# Mutating an antibody Fv against small nuclear ribonucleoprotein E

The target is small nuclear ribonucleoprotein E from Agaricomycotina, or possibly one domain of it.

Target sequence: MSGRKVMVQPINIIFSHLQKHNRVAIWLYDNNDFRIEAYIIGFDEFMNVVLDDAEEVYDCGAKPGKEVPPRRELGRILLKGDNITLIQPVTA

Starting Fv: VH: QVQLQESGPELVKPGASVKISCKASGYSLTSELMSWVKQSNGKSLEWIGIIEPLLSLTNYNQKFKGKATLTVDQASSTAYMQLNSLTSEDSAVYYCVRIDPRHFHFDYWGQGTTLTVSS VL: DIVLTQSPSSIYASLGERVTLTCKASQDIEKLVNWFQQKPGKSPKTLIYRASKLADGVPSRFSGGGSGQDYSLTISSLEFEDIGIYYCLQTDELPLTFGGGTRLEIK

Folding the sequences together gives this model.
């Protein structure tokens, strides 16, 4: 299709992470205290996601003089799409 | 032995609705994704949508929004597809298909449900 | 939507012949291609996923390859049981889309 701009739909970004089975970091609206790290194993048209092996990770909310809490295992959870600010691959 | 057993053939009138079932056995229904595929004229294949069966999250091909509704009954290990407002264009064979979410490949197909819509 | 073009639409080949089927995508699909076999009167059966990975229980005479926009399925030595229609499916982007199929028949 000469001259046609290919648009990457937001749902295809979610689908790419699911299909590649890469672990993602998910940042929540108006929340600087933790992020969620998980695999995406389900989604819908509203960008709600089913997360597997989900963990709350607190090192982004560390305060001076305070120990960083250990990761909290969440297992399999639903995360509502309207609470998600950013999804990015976890790079070890 | 993984099996997907679909409901039997349906003959329906235009304007009606039908609900096709897909009973899963040999694995835990909630561990994998389920998809549905339409085969028209004995050849043409179209993807209808996908459901994550534990929390019932769905994603549909835009062509089938409003036509198809995917659901799951975990207690009976059965996935369902409801087709609404049937026309002759909906006459086809419909397959349920399991998808491994870790490799995202279609690994097991149901035997198909023939739907005939006739006036 | 990503269009998959399968050619030829029909193949007539002899037993024991090497047969190659092609699937061309309208854009790079990063090897995210599945191949299915549908025997007469039966439901589809998955042969290949991720362009080249053989599904469980599929005979080793089947193989897949390709990259970018161009993919192929090869049967190294054709057998009577291989009669049917072969489809490719892309899983790179939603909506998922199938090729139109290639019918394989034996002379």
């Amino acid at each position: 299709m000469s001259g046609r701009k290919v648009m990457v739909q937001p749902i295809n970004i979610i689908f790419s992470h699911l299909q590649k089975h890469n672990r993602v970091a998910i940042w929540l609206y108006d929340n600087n205290d933790f992020r969620i790290e998980a695999y995406i194993i389900g989604f819908d048209e509203f960008m709600n996601v089913v997360l597997d092996d989900a963990e709350e990770v607190y090192d982004c909310g560390a305060k001076p003089g305070k120990e960083v809490p250990p990761r909290r295992e969440l297992g399999r959870i639903l995360l509502k799409g309207d609470n998600i600010t950013l999804i990015q691959p976890v790079t070890a | 032995q993984v099996q997907l057993q679909e409901s039997g053939p349906e003959l329906v009138k235009p304007g009606a609705s039908v609900k096709i079932s897909c009973k899963a056995s040999g694995y835990s229904l909630t561990s994998e994704l389920m998809s549905w595929v339409k085969q028209s004229n004995g050849k043409s294949l179209e993807w209808i949508g996908i459901i994550e069966p534990l929390l019932s999250l769905t994603n549909y091909n835009q062509k089938f929004k409003g036509k198809a509704t995917l659901t799951v009954d975990q207690a009976s290990s059965t996935a369902y597809m409801q087709l609404n407002s049937l026309t002759s264009e909906d006459s086809a064979v419909y397959y349920c298909v399991r998808i491994d979410p870790r490799h995202f490949h279609f690994d097991y197909w149901g035997q198909g449900t023939t739907l005939t819509v006739s006036s | 939507d990503i269009v998959l073009t399968q050619s030829p639409s029909s193949i007539y080949a002899s037993l024991g012949e090497r047969v190659t089927l092609t699937c061309k995508a309208s854009q790079d699909i990063e090897k995210l291609v599945n191949w299915f076999q549908q025997k007469p009167g039966k439901s589809p059966k998955t042969l290949i996923y991720r362009a080249s990975k053989l599904a469980d229980g599929v005979p080793s005479r089947f193989s897949g390859g390709g990259s970018g926009q161009d993919y192929s399925l090869t049967i190294s030595s054709l057998e009577f049981e291989d009669i049917g229609i072969y489809y490719c499916l892309q899983t790179d982007e939603l909506p998922l889309t199938f090729g139109g199929g290639t019918r394989l028949e034996i002379k």

All structures and binding changes described here are a computational model's predictions, not experimental observations.

## CDR-H1 and CDR-L3

The first mutant, heavy-chain T30S in CDR-H1 (numbering runs sequentially along each chain), is predicted to be neutral. The threonine hydrogen-bonds through its backbone to target R76, whereas serine only grazes that residue, so the bond seems to matter little. The starting design remains the incumbent, the best design so far and the one each new mutant is built on and compared with.

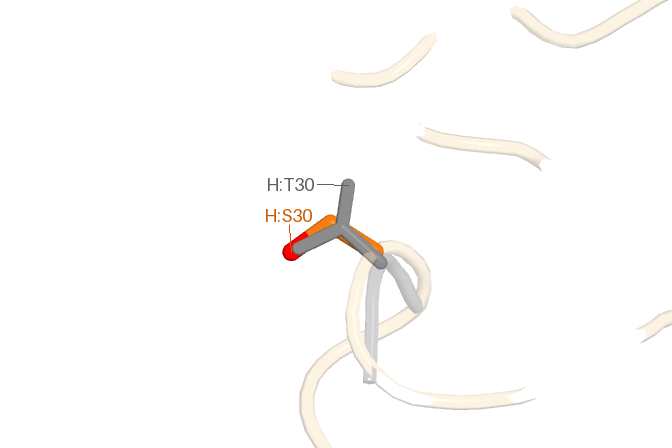
Heavy-chain T30S, with the old side chain gray and the new one orange; target residues, blue in close-ups, are too distant to appear here. Throughout, dashed lines are the polar contacts of just the one model drawn; some don't hold up in repeat predictions, and the text doesn't count them.

Light-chain L94F, in CDR-L3, sends computed binding down and is dropped. Leucine rests against target I11, F15 and F43, and its backbone hydrogen-bonds to target N12. Phenylalanine keeps all but the I11 contact. Elsewhere, heavy-chain N59 and P101 gain contacts, while heavy-chain L54 leaves target R76 and heavy-chain L57 leaves target V50 and L78. The bulkier ring may shift how the whole Fv sits.

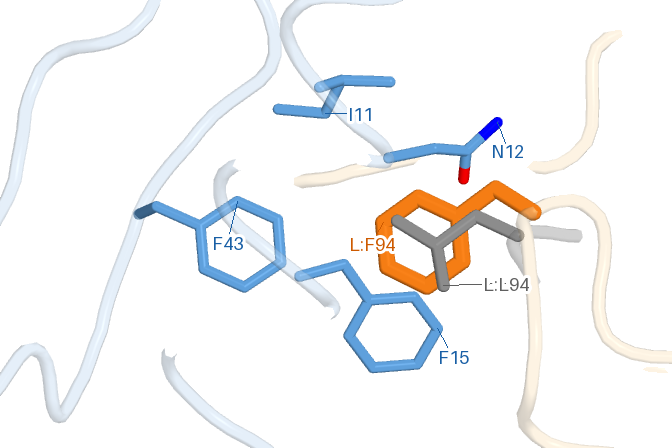
Light-chain L94F beside target I11, N12, F15 and F43.

Light-chain T91D, in the same loop, is favored by the calculation and becomes the incumbent. Threonine hydrogen-bonds to target Q19 through both backbone and side chain. Aspartate keeps a side-chain bond and also lies against Q19, whose amide is a good donor for a carboxylate. In addition, heavy-chain P101 meets target I41, and heavy-chain R102 forms a salt bridge with target D52, so the benefit may not be purely local.

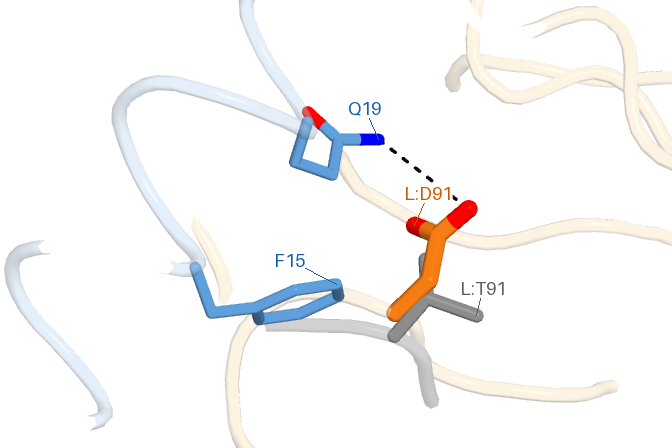
Light-chain T91D with target F15 and Q19.

## The loops around the target helix

Combining heavy-chain F104R in CDR-H3 with light-chain E30W in CDR-L1 is predicted to be strongly deleterious, and both are discarded. In the incumbent, the phenylalanine lies against F15, L18 and Q19 of the target helix, and the glutamate forms a salt bridge with target K20. The mutant cannot be placed on the target reliably, so its contacts are unknown. Putting a charge on a largely nonpolar patch and removing a salt bridge are both plausible costs, but they cannot be separated here.

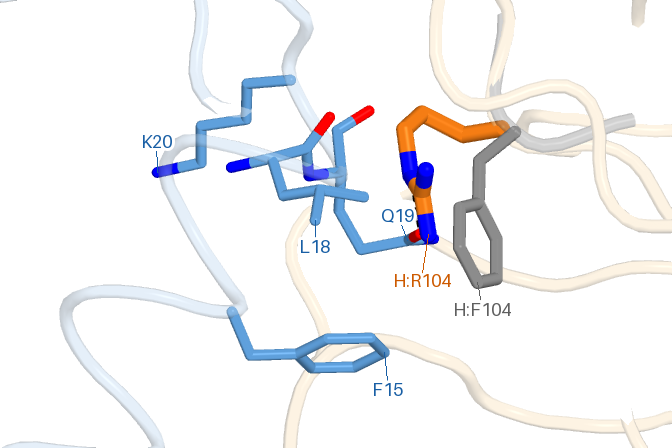
Heavy-chain F104R, shown with target F15, L18, Q19 and K20.

With light-chain L32M in CDR-L1 and D92G in CDR-L3, computed binding holds about level, and the incumbent stays. Methionine keeps the leucine's contact with target Q19 and extends to K20, while light-chain residue 92 only brushes target F15 in either form. Light-chain D91 loses its packing against Q19. The changes may each be small, or they may cancel.

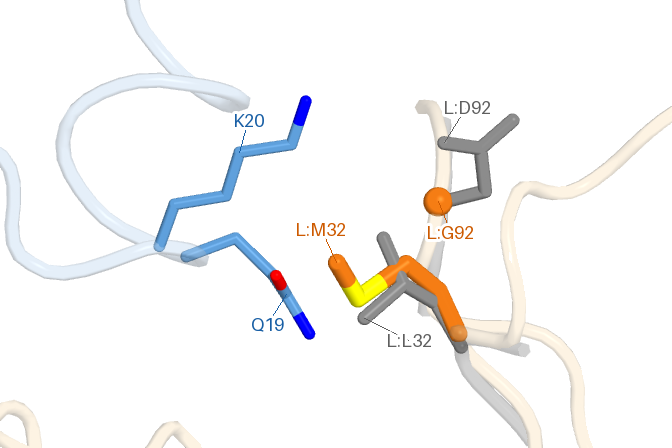
Light-chain L32M and D92G near target Q19 and K20.

Heavy-chain R102P, in CDR-H3, is predicted to be neutral and is not kept. Arginine touches target H21 and pairs with target D52, but it also sits near the positive charge of target R76. Proline retains just the H21 contact. Losing an attraction together with a repulsion could explain the even result.

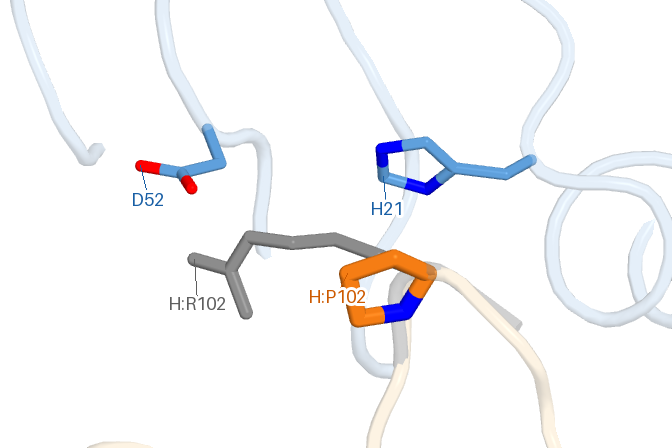
Heavy-chain R102P with target H21 and D52.

The calculation disfavors light-chain D91G, so aspartate stays. Glycine can bond to target Q19 only through its backbone, giving up the side-chain hydrogen bond and packing. Heavy-chain F104 also loses touch with target L18. This supports the idea that the aspartate side chain helps seat the helix.

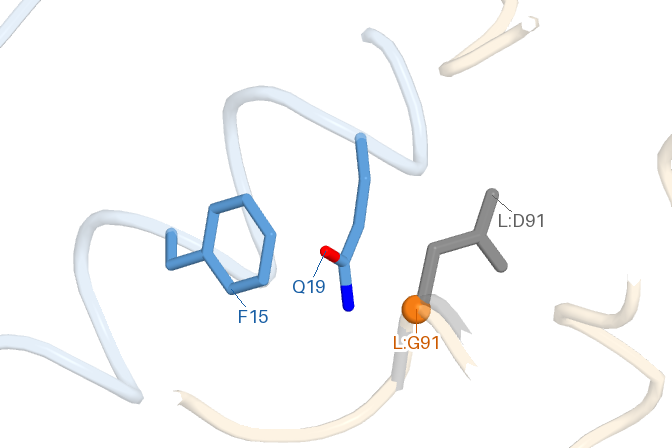
Light-chain D91G next to target F15 and Q19.

Heavy-chain F104Y together with light-chain L94Y drives computed binding sharply down, and neither is retained. Each tyrosine keeps its predecessor's contacts: target F15, L18 and Q19 for the first, and target N12, F15 and F43 for the second. Farther away, heavy-chain N59 gains a hydrogen bond to the target F43 backbone, while heavy-chain T30 loses its bond to target R76 and heavy-chain L57 leaves target L78. The new hydroxyls may be poorly accommodated on this nonpolar surface, though the pair alone cannot show which matters.

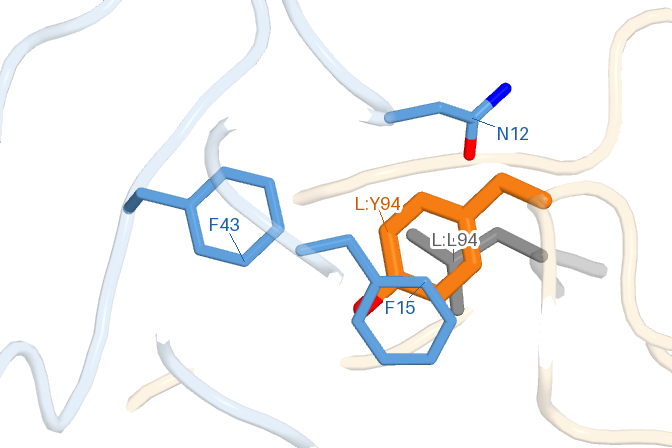
Light-chain L94Y against target N12, F15 and F43.

Alone, heavy-chain F104Y is predicted to be deleterious and is rejected. The ring still covers target F15, L18 and Q19, but light-chain D91 loses both its hydrogen bond and its packing with Q19. A single hydroxyl thus appears to disturb a neighboring interaction. The drop is smaller than for the double mutant, suggesting that light-chain L94Y adds its own cost there.

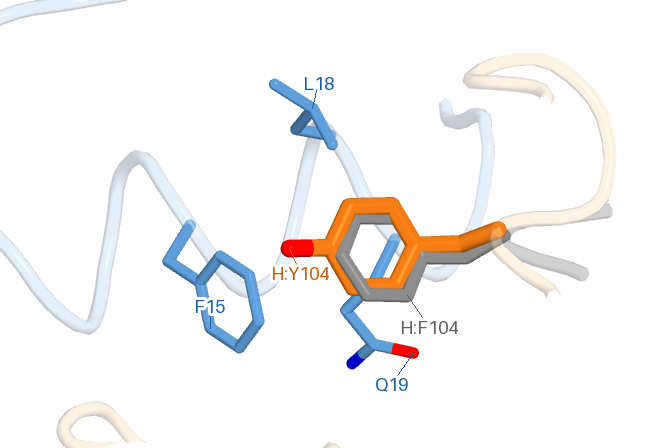
Heavy-chain F104Y facing target F15, L18 and Q19.

Light-chain L32F leaves computed binding essentially unchanged and does not replace the incumbent. Like methionine, phenylalanine reaches target K20 as well as Q19. Light-chain D91 trades its packing on Q19 for a backbone hydrogen bond, and heavy-chain T30 loses its bond to target R76. Touching more of the target brings no net gain here.

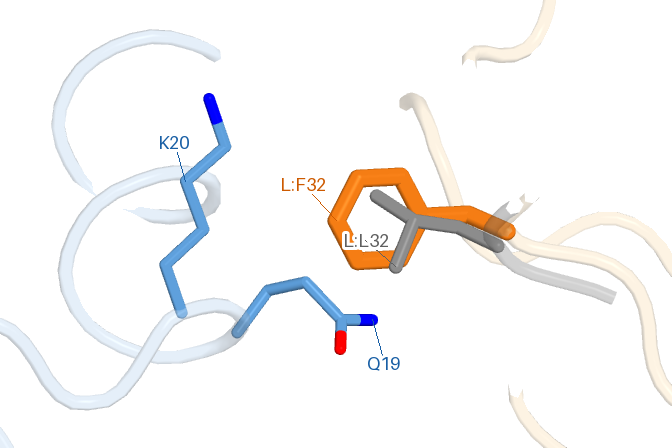
Light-chain L32F alongside target Q19 and K20.

## CDR-H3 and the target strand at I41

Heavy-chain P101S is neither favored nor disfavored by the calculation, so proline stays. Proline rests on target I41, whereas serine leaves it and only skims target L18 and H21. The salt bridge between heavy-chain R102 and target D52 disappears too. Apparently neither that bridge nor the proline's contact contributes much.

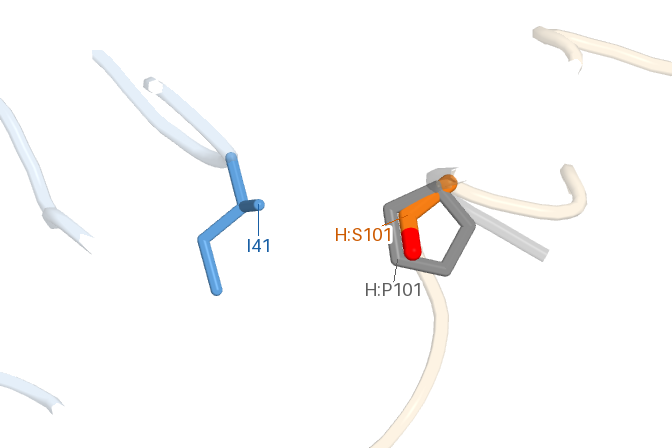
Heavy-chain P101S near target I41.

Computed binding goes up with heavy-chain P101I, which joins light-chain T91D in a new incumbent. Isoleucine contacts target I41 as proline does, and heavy-chain E52 now reaches I41 as well, although heavy-chain R102 again loses its salt bridge. A larger, branched hydrocarbon probably fits the nonpolar I41 better than compact proline or polar serine. Simply freeing the backbone from proline is an unlikely explanation, since serine does that too.

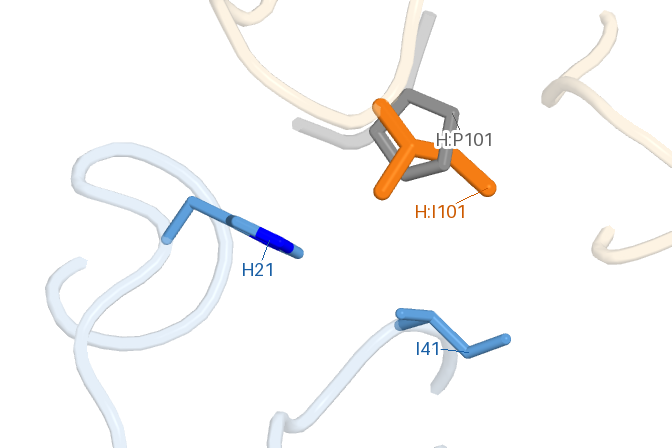
Heavy-chain P101I with target H21 and I41.

## The helix face from N12 to K20

Light-chain L32P is predicted to be neutral and is set aside. Proline gives up the leucine's contact with target Q19 and finds no lasting partner, but neighboring light-chain K31 now lies against target Q19 and K20. Heavy-chain E52 loses its contact with target I41 and a salt bridge to target R76. CDR-L1 seems adaptable, with one residue able to stand in for another.

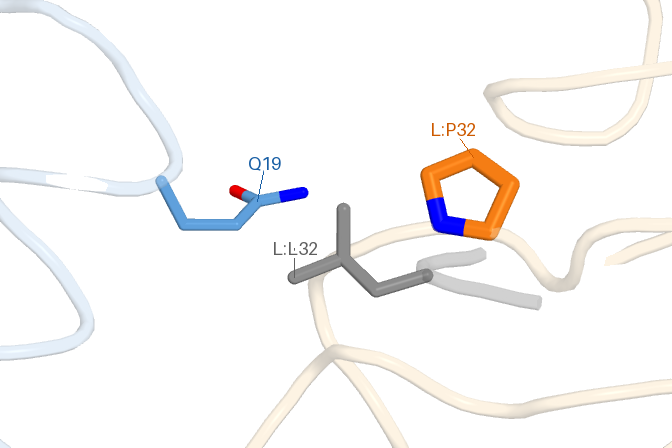
Light-chain L32P beside target Q19.

Heavy-chain F104W brings computed binding down, and phenylalanine is retained. Tryptophan touches the same target residues, F15, L18 and Q19, so the contacts do not explain the loss. Taken with the tyrosine result, it suggests a site that suits a plain phenyl ring better than a larger or more polar one.

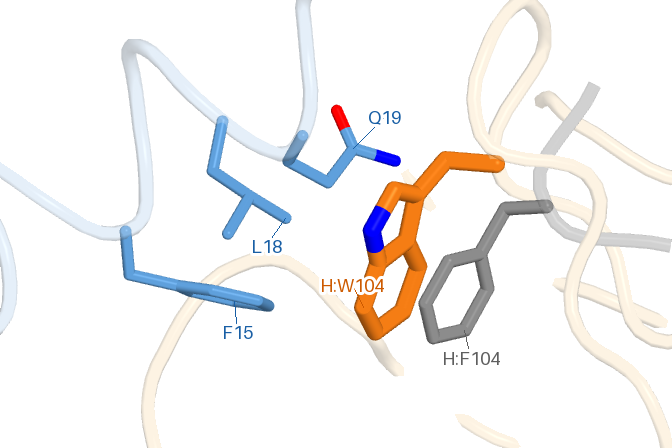
Heavy-chain F104W against target F15, L18 and Q19.

Light-chain L94S is disfavored by the calculation and goes no further. Serine preserves the backbone hydrogen bond to target N12 but loses the leucine's packing against target F15 and F43. Since phenylalanine also fares poorly here, the position appears to need a nonpolar side chain of moderate size.

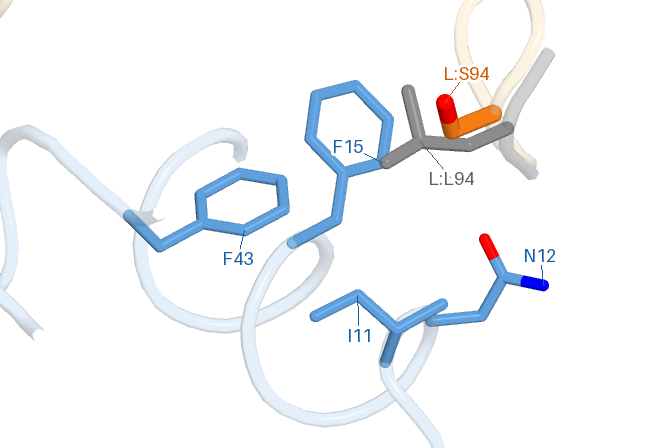
Light-chain L94S with target I11, N12, F15 and F43.

## CDR-H2 and the rim of the interface

Heavy-chain L55F in CDR-H2, paired with light-chain E93M in CDR-L3, is predicted to be beneficial, and both mutations enter the incumbent. Phenylalanine keeps the leucine's contacts with target V50 and L78 and adds I77, covering more of these nonpolar strand residues. Methionine lies against target N12 as glutamate does, but without the charge. Heavy-chain E52 loses its contact with target I41 and its salt bridge to target R76. Broader packing, removal of the charge or both could be responsible, as neither mutation is tested alone.

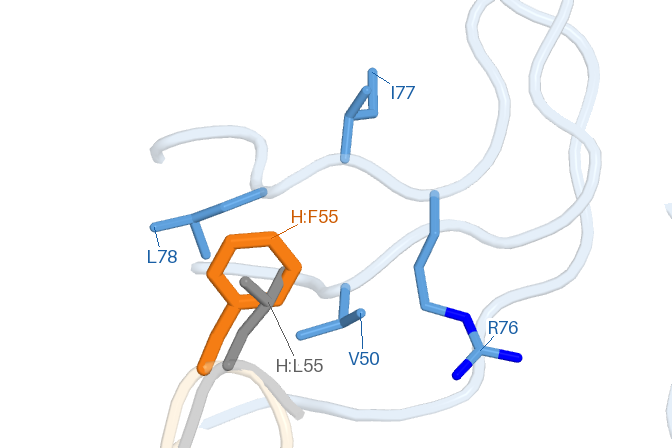
Heavy-chain L55F among target V50, R76, I77 and L78.

Heavy-chain R102P with light-chain A51T in CDR-L2 leaves computed binding about where it is, and the incumbent stands. In this background the arginine only grazes target H21, while proline settles against it. Light-chain residue 51 makes no consistent contact as either alanine or threonine. The result agrees with the earlier sign that this arginine is dispensable.

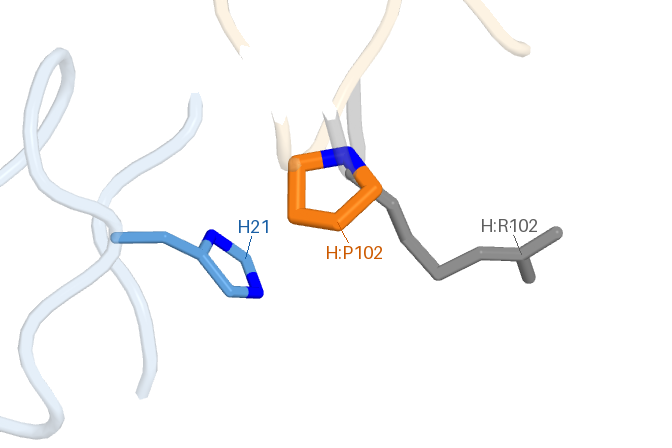
Heavy-chain R102P next to target H21.

## The interface as a whole

The best design overall carries heavy-chain L55F and P101I and light-chain T91D and E93M. Its computed binding is far better than that of the starting Fv, and its interface is predicted with confidence.

Final Fv: VH: QVQLQESGPELVKPGASVKISCKASGYSLTSELMSWVKQSNGKSLEWIGIIEPLFSLTNYNQKFKGKATLTVDQASSTAYMQLNSLTSEDSAVYYCVRIDIRHFHFDYWGQGTTLTVSS VL: DIVLTQSPSSIYASLGERVTLTCKASQDIEKLVNWFQQKPGKSPKTLIYRASKLADGVPSRFSGGGSGQDYSLTISSLEFEDIGIYYCLQDDMLPLTFGGGTRLEIK

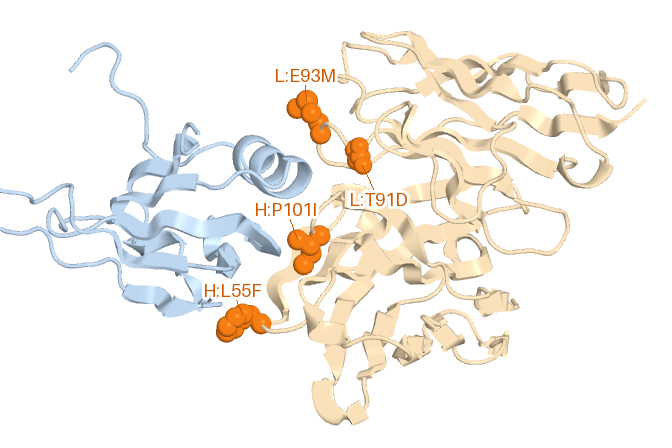
The final complex, with the target pale blue, the binder pale orange and the side chains that differ from the start as orange spheres.

The predictions favor a binder that covers the target's nonpolar surface with side chains of well-matched size. Around target F15, L18 and F43, that means phenylalanine at heavy-chain 104 and leucine at light-chain 94. Beside them, target Q19 is best served by a hydrogen-bonding aspartate at light-chain 91. On the strands, the calculation prefers isoleucine at heavy-chain 101 against target I41. It also favors phenylalanine at heavy-chain 55 over target V50, I77 and L78, at least when accompanied by methionine at light-chain 93.

Other modelled contacts go untested, including the broad packing of heavy-chain L57 on the strands, light-chain L96 against target F15, and the salt bridge from heavy-chain K65 to target E45. Heavy-chain 30 and 102 and light-chain 32 tolerate the replacements tried, with no predicted gain.

The predictions argue against larger or more polar residues at heavy-chain 104, aromatic or small polar residues at light-chain 94, and removing the side chain at light-chain 91. They also strongly disfavor arginine at heavy-chain 104 combined with tryptophan in place of the salt-bridging light-chain E30.